Designing a minibinder against a UTRA domain

One leucine stood out on our target, a UTRA domain-containing protein from Gammaproteobacteria. It sat on a strand, offering its backbone to a 93-residue minibinder for hydrogen bonding and its side chain for burial. All the structures and effects we will discuss came from computation, and none from experiment.

The target sequence was: MLRTRVGAPAKAAAALGLAEGDEVIKLRRLRLLNGSPVSLETTYIPPRFLPEPAELEHSLYALWQSRGIVPEDKHFLLKAVSCSDEVAELLNVPCGAPLLHIIQTSRNAQGEALEFSDILCRSDVYEFEVNG

The starting binder was: MEEKLEEVSELVEELIRELKKIDPDIEIRVFLDLIDGDEGYAYVEIILWFKGDDGEPEIIQVDFVINLKKPDFKEEFKEDLENVLKTFKKLKR

Predicted complex (target, then binder):
Amino acid sequence: MLRTRVGAPAKAAAALGLAEGDEVIKLRRLRLLNGSPVSLETTYIPPRFLPEPAELEHSLYALWQSRGIVPEDKHFLLKAVSCSDEVAELLNVPCGAPLLHIIQTSRNAQGEALEFSDILCRSDVYEFEVNG
Amino acid sequence: MEEKLEEVSELVEELIRELKKIDPDIEIRVFLDLIDGDEGYAYVEIILWFKGDDGEPEIIQVDFVINLKKPDFKEEFKEDLENVLKTFKKLKR
Repeated sequence: MLRTRVGAPAKAAAALGLAEGDEVIKLRRLRLLNGSPVSLETTYIPPRFLPEPAELEHSLYALWQSRGIVPEDKHFLLKAVSCSDEVAELLNVPCGAPLLHIIQTSRNAQGEALEFSDILCRSDVYEFEVNG
Repeated sequence: MEEKLEEVSELVEELIRELKKIDPDIEIRVFLDLIDGDEGYAYVEIILWFKGDDGEPEIIQVDFVINLKKPDFKEEFKEDLENVLKTFKKLKR
């Protein structure tokens, strides 16, 4: 499986309980629905939670479940952002288009951080409903 | 209904062949399932793992919900698969 080992950026390091620059695995995923791009996800994972070789599964969570890694505590931060040029090309939207920006972190039952995910979603195809 | 699922599978295999012509090292995973109900829907998920133009790993994950009762479902799905191929080519260039 192809993957990039990188030094953790400051925000990912903080969320993962690591020092900036510590080795993490970076996964970038472009999601399509019926052939149309809908979201771009960048996920940083401590290497111990994605050992090689990794099997291709439906999702990272399905792979983790198959290996006994269970995300139990999830946190989401939602923002509106303007689309950058690179992201506009990948999502097939105009530059500057409004996007939903979701920052997701998750932890296992032991409190260990499993992931830091930076997700950009097309705002014209995604809705979030929150009950207060 | 199994005949229509076979047609869907054949179109996916054509896409796989085209992708491997462009990137022989591409890793591809396909899931295909029937969605229970009186509408006759198929669910297809394709995951592509490959090295992008800049040498970094990329993942394209595409999901399809196909109405198998629609007379032109094959043509629509074929067009949707062509869009996947176009998107893949963007990341390779």

That leucine was the target's L32. The binder's third strand paired with the target's backbone from R28 to N34, while its second helix helped cover L32. Edits always refer to the binder, and each variant was compared with the baseline, the best design up to that point.

We began with I47→L, F50→M and L91→M, which gave what was likely a better binder than the starting design. On the second strand, L47 settled against the target's E57 and H58, which isoleucine had only grazed, while position 50 stayed marginal. On the second helix, M91 kept contact with the target's L90 and also reached its L30, plausibly extending a hydrophobic patch. All three edits were carried forward.

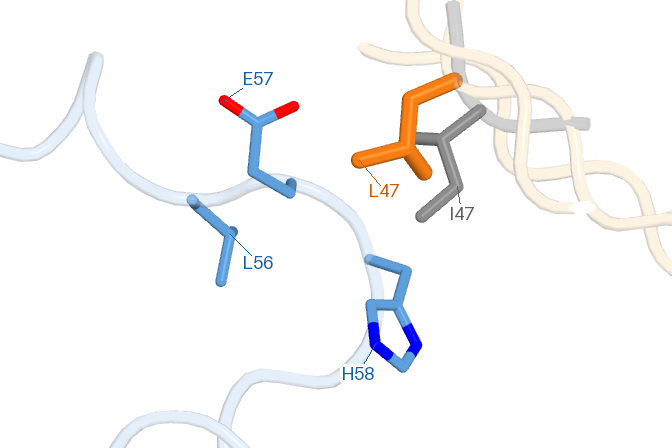
I47→L near the target's L56, E57 and H58, with the old side chain gray, the new one orange and the target's residues blue. Throughout, dashed lines are the polar contacts of just the one model drawn; the discussion ignores those that don't recur across predictions.

Consider next M50→F and E58→M. Relative to the baseline, predicted affinity rose. Restoring phenylalanine changed little at position 50, but on the pairing strand M58 lay against the target's R28 and R29, where glutamate had made scant contact. Methionine may have suited the hydrocarbon stems of those arginines. This became the baseline.

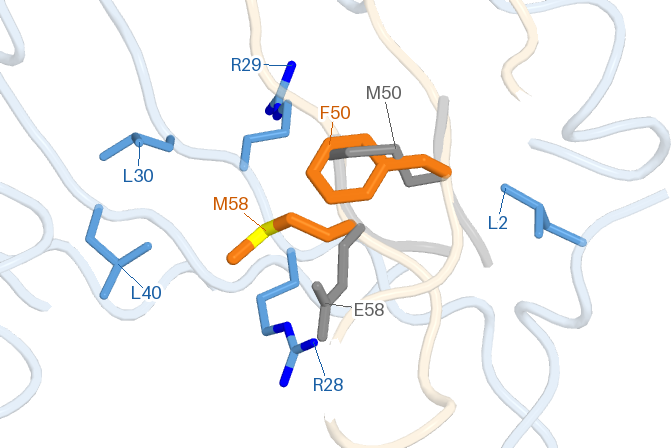
E58→M and M50→F with the target's L2, R28, R29 and L30.

The variant with E45→V, L47→F, Q61→V and V62→T had lower modelled affinity than the baseline. Valine could not replace the hydrogen bonds from the binder's E45 to the target's H58 and S59, or from its Q61 to the target's R29. F47 lost touch with the target's L56, while T62 still met L32. The missing polar contacts offered a plausible explanation, and the baseline stood.

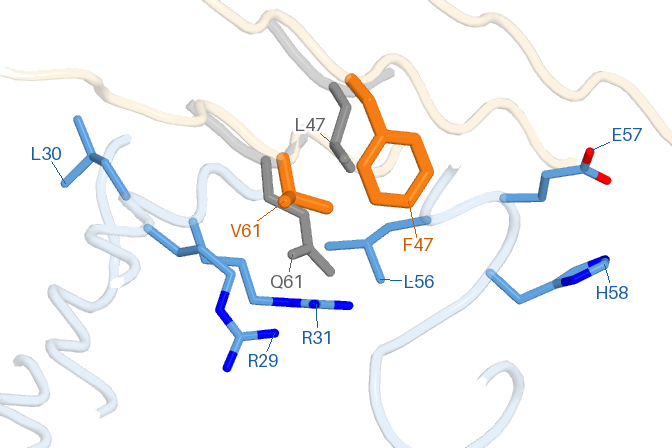
Q61→V and L47→F with the target's R29 to R31 and L56 to H58.

Together, Q61→W, D63→L and N83→A were predicted to reduce affinity sharply. The strands stayed paired, and A83 still met the target's G35. But W61 gave up the hydrogen bond to the target's R29, and L63 the salt bridge to its R31. New contacts with the target's H58 and L33 apparently could not make up for taking polar partners from two arginines.

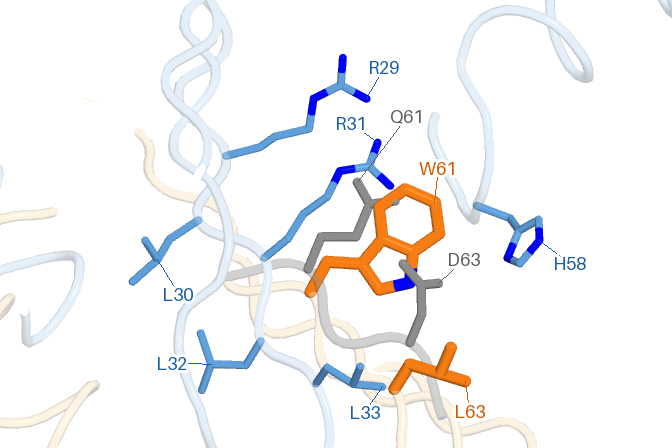
Q61→W and D63→L with the target's R29, R31, L33 and H58.

With K51→H, D80→F and V84→A, the binder's computed hold on the target loosened greatly. H51 gained a hydrogen bond to the backbone of the target's R3, and F80 stayed against its N34. However, A84 scarcely reached the target's L32, which valine had covered. Uncovering that leucine may have been costly, although the edit was never tried alone.

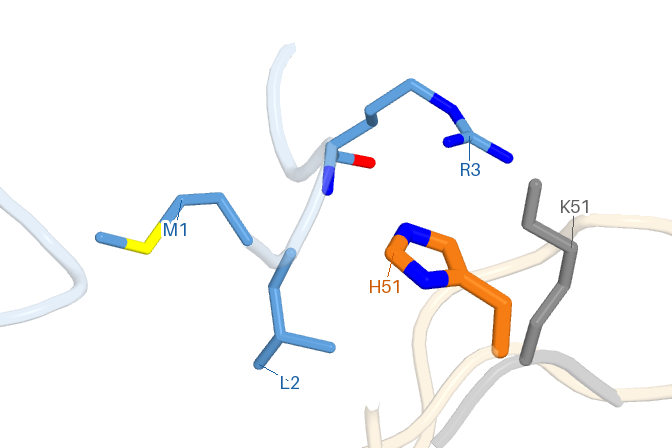
K51→H near the target's M1, L2 and R3.

In the prediction, E56→I, P57→Y, Q61→E and M91→Q weakened binding substantially. I56 only skimmed the target, and Y57 lost proline's contact with the target's R3. E61 formed a salt bridge with the target's R29 but left its R31. Polar Q91 drew back from the target's L30 and L90, a pair of leucines that methionine probably suited better.

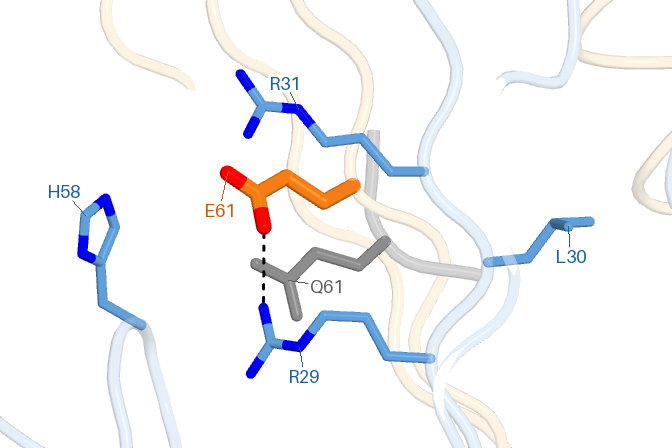
Q61→E beside the target's R29, L30, R31 and H58.

E27→K, P57→I, M58→N and D80→Q made a likely better binder than the baseline. Proline has no backbone NH to donate. With isoleucine there, position 57 formed backbone hydrogen bonds with the target's K26 and R28, lengthening the strand pairing, and its side chain met the target's L27 and P53. The binder's N58 hydrogen-bonded to the target's R28, and its K27 to the backbone of A54, while Q80 stayed on N34. The binder's E56 gained a salt bridge to the target's R28, though its E45 let go of H58. The longer pairing was an attractive explanation, but the four edits shared the credit and entered the baseline together.

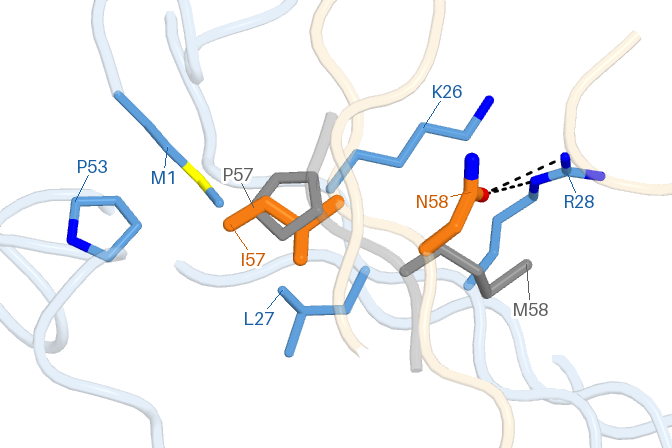
P57→I and M58→N with the target's K26, L27, R28 and P53, the old binder overlaid on the new pose.

Now take D38→E and K90→L. Predicted affinity was neither clearly raised nor lowered. Position 38, in a loop, had no lasting contact in either form. Leucine at helix position 90 rested against the target's E89 as lysine had, suggesting that a positive charge was dispensable there. The baseline was kept.

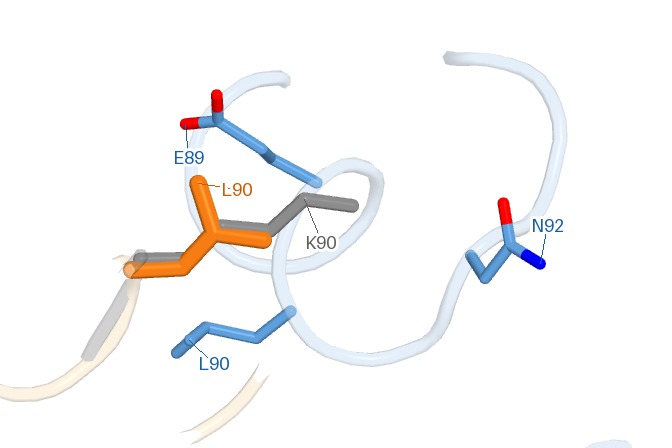
K90→L near the target's E89, L90 and N92.

The variant combining G52→M, V62→A and K90→L also seemed, by computation, about equal to the baseline. Position 52 stayed out of the interface, and even alanine at 62 still touched the target's L32. The new leucine reached the target's L90 as the binder's M91 lost that contact, perhaps an even trade. None of these edits was retained.

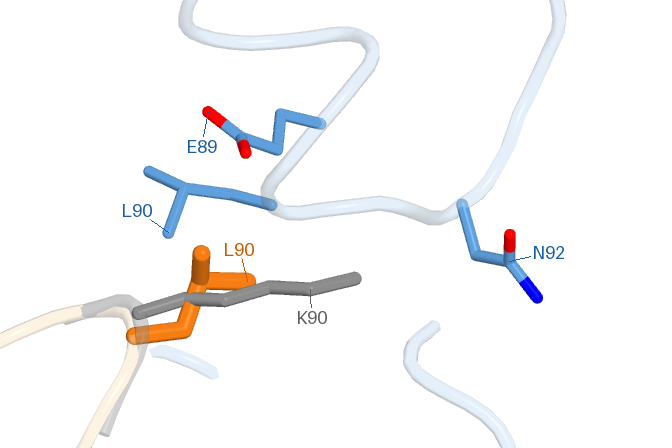
K90→L with the target's E89, L90 and N92.

I57→V, I59→V, Q61→E and R93→K were expected to reduce affinity. V59 kept isoleucine's contacts, but the smaller V57 lost the target's L27 and P53 and the backbone bond to its K26. E61 again engaged the target's R29 without R31, whereas the baseline's glutamine hydrogen-bonded to both. At the binder's tail, K93 dropped arginine's salt bridge to the target's E89. Any of these losses could have contributed.

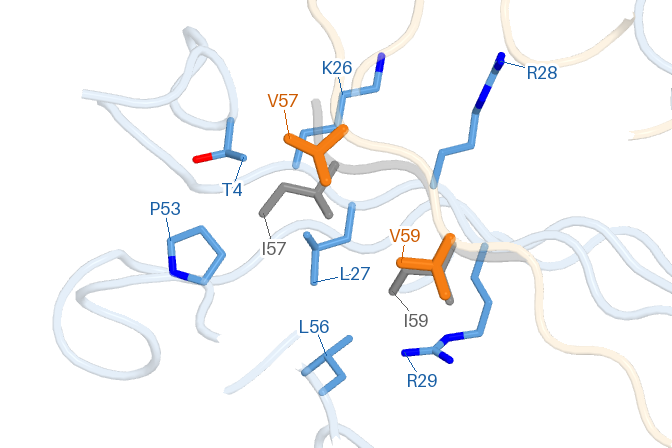
I57→V and I59→V with the target's K26 to R29 and P53.

With E56→H, I57→F and K90→H, the modelled grip slackened markedly. H56 replaced the salt bridge to the target's R28 with a hydrogen bond, and H90 hardly met its E89. F57 kept isoleucine's contacts and added the target's A54. Yet at the far end of the pairing, the binder's F64, V65 and Q80 all lost the target's N34. Perhaps the bulky ring shifted the binder's seating.

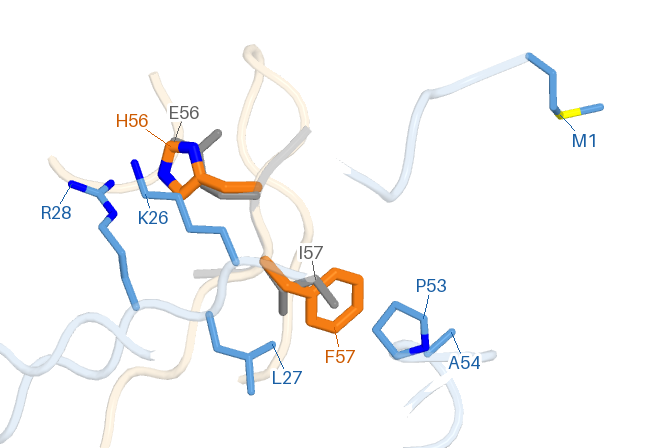
I57→F and E56→H with the target's K26, L27, R28, P53 and A54.

By calculation, I57→Y, N58→Q and I59→Y weakened binding severely. Y57 lost the target's L27, and Q58 touched its R28 without asparagine's hydrogen bond. Y59 gained a bond to the backbone of the target's H58, but the binder's F64 and Q80 again left N34. The backbone bonds at 57 and 59 survived, so the trouble may have lain in fitting large rings along the strand.

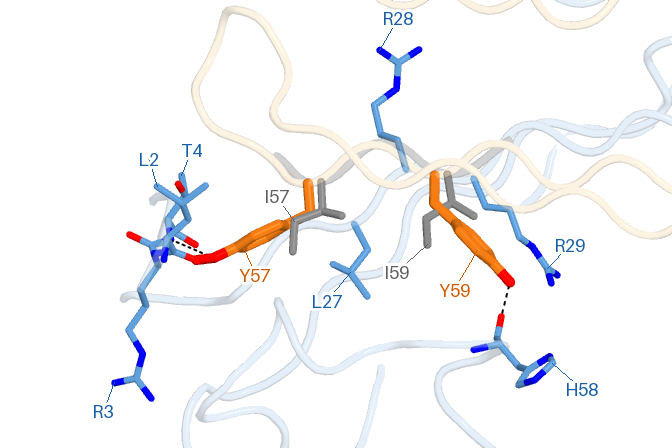
I57→Y and I59→Y with the target's T4, L27, R28, R29 and H58.

F64→L, V65→E and Q80→L gave a binder likely on par with the baseline, which stayed in place. L64 still lay against the target's N34, though L80 only brushed it. E65 kept the hydrogen bond to N34, understandably, since that bond used the binder's backbone. This end of the interface appeared fairly tolerant.

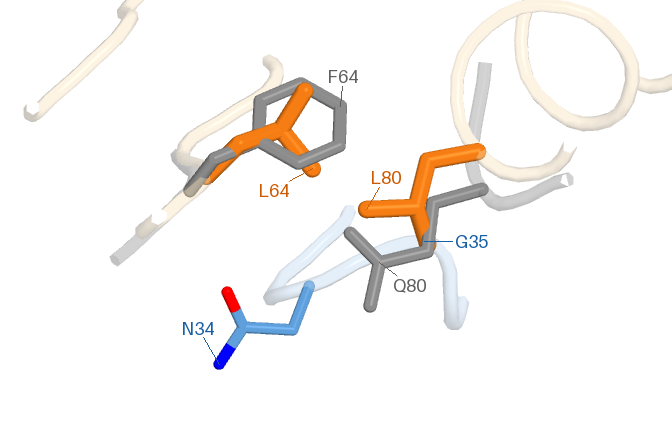
F64→L and Q80→L near the target's N34 and G35.

Then consider R29→Y, I60→F and K90→R, for which predicted affinity fell. On the binder's first strand, Y29 touched the target's E57, where arginine had touched H58. F60 pressed more fully on the target's L30 and L32, and R90 stayed by its E89. Elsewhere, the binder's E56 lost its salt bridge and its Q80 left the target's N34, possibly outweighing the added hydrophobic contact.

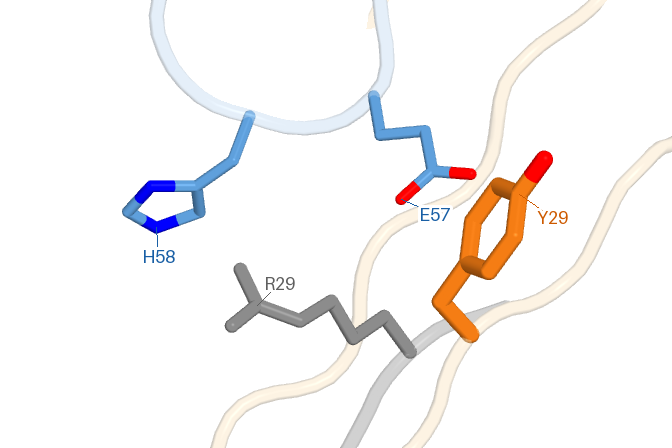
The binder's R29→Y near the target's E57 and H58.

For R29→H, W49→N and Q80→H, modelled affinity seemed about the same as the baseline's, and the edits were set aside. H29 made little contact, while H80 stayed against the target's N34. N49 exchanged tryptophan's contact with the target's E57 for hydrogen bonds to the backbone of L56 and E57. The binder's F64 and V65 lost N34 here too, so that loss alone need not have been decisive in other variants.

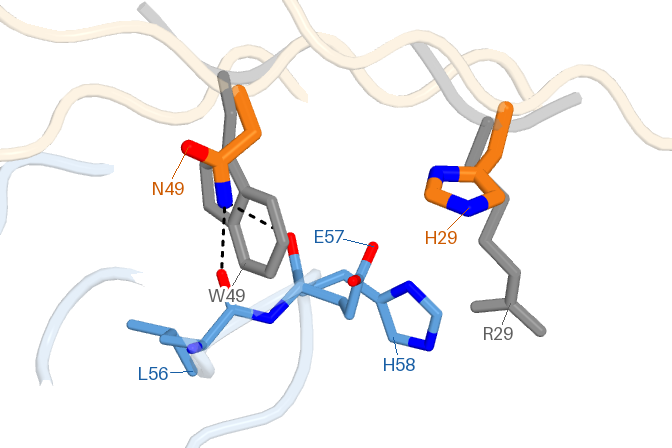
The binder's W49→N and R29→H with the target's L56, E57 and H58.

I60→L, D63→F, F64→I and T87→N were predicted to lower affinity. L60 and N87 both met the target's L30 and L32, and I64 stayed on its N34. F63 preserved the backbone pairing but gave up the salt bridge to the target's R31. As with leucine earlier, a hydrophobic residue at 63 probably left that arginine poorly served.

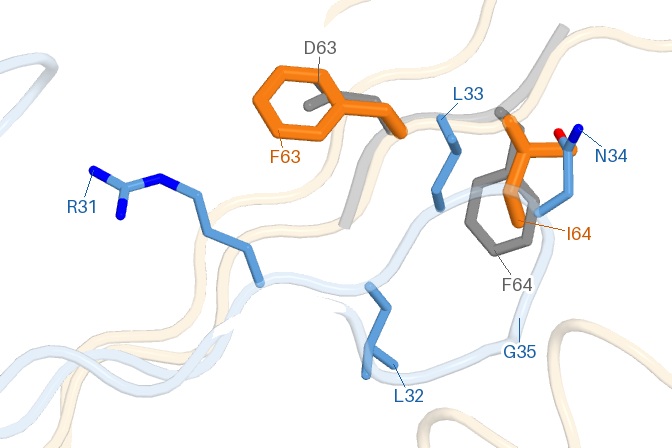
D63→F and F64→I with the target's R31 to G35.

With N58→S, N83→R and K90→E, the binder's predicted hold loosened. The short S58 lost the hydrogen bond to the target's R28, R83 remained against its G35, and several contacts with its N34 disappeared. E90 placed a negative charge beside the target's E89, so repulsion may have added to the cost.

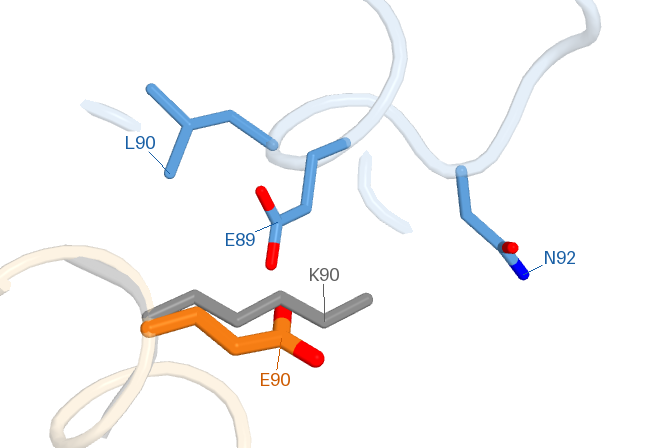
K90→E near the target's E89, L90 and N92.

The best design overall was therefore the baseline established by E27→K, P57→I, M58→N and D80→Q, which also carried the earlier I47→L and L91→M. It was predicted to bind far better than the start, with a confidently modelled interface.

Its sequence was: MEEKLEEVSELVEELIRELKKIDPDIKIRVFLDLIDGDEGYAYVEILLWFKGDDGEINIIQVDFVINLKKPDFKEEFKEQLENVLKTFKKMKR

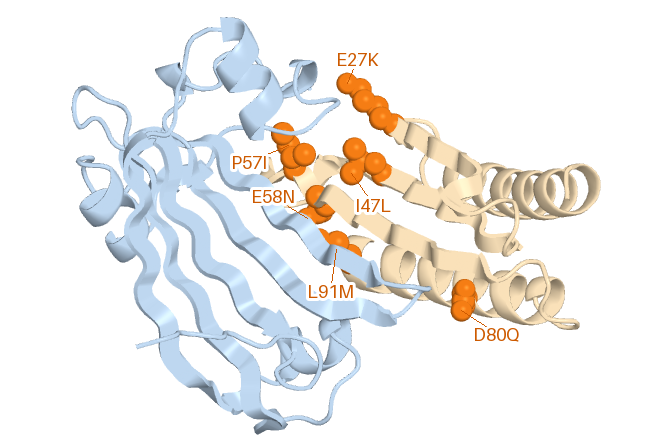
The final complex, with the target pale blue, the binder pale orange and side chains that differ from the start as orange spheres.

So what did this target want? Since edits always came in groups, each preference remains an inference. The predictions favored a binder strand, positions 57 to 65, bonded along the target from K26 to N34. They favored isoleucine at 57, against the target's L27 and P53, over proline, valine or an aromatic ring. They also favored polar partners for the target's arginines: glutamate at 56 and asparagine at 58 for R28, glutamine at 61 for R29 and R31, and aspartate at 63 for R31. Every variant that replaced the binder's Q61 or D63 fared worse.

From the binder's helix, the predictions favored valine at 84 over the target's L32 and methionine at 91 against its L30 and L90. Binder positions 62, 64, 65 and 80 looked more forgiving. The things to avoid were large rings at 57, 59, 60 and 61, hydrophobic replacements for the arginines' partners, a smaller residue at 84, and an acidic residue at 90 beside the target's E89.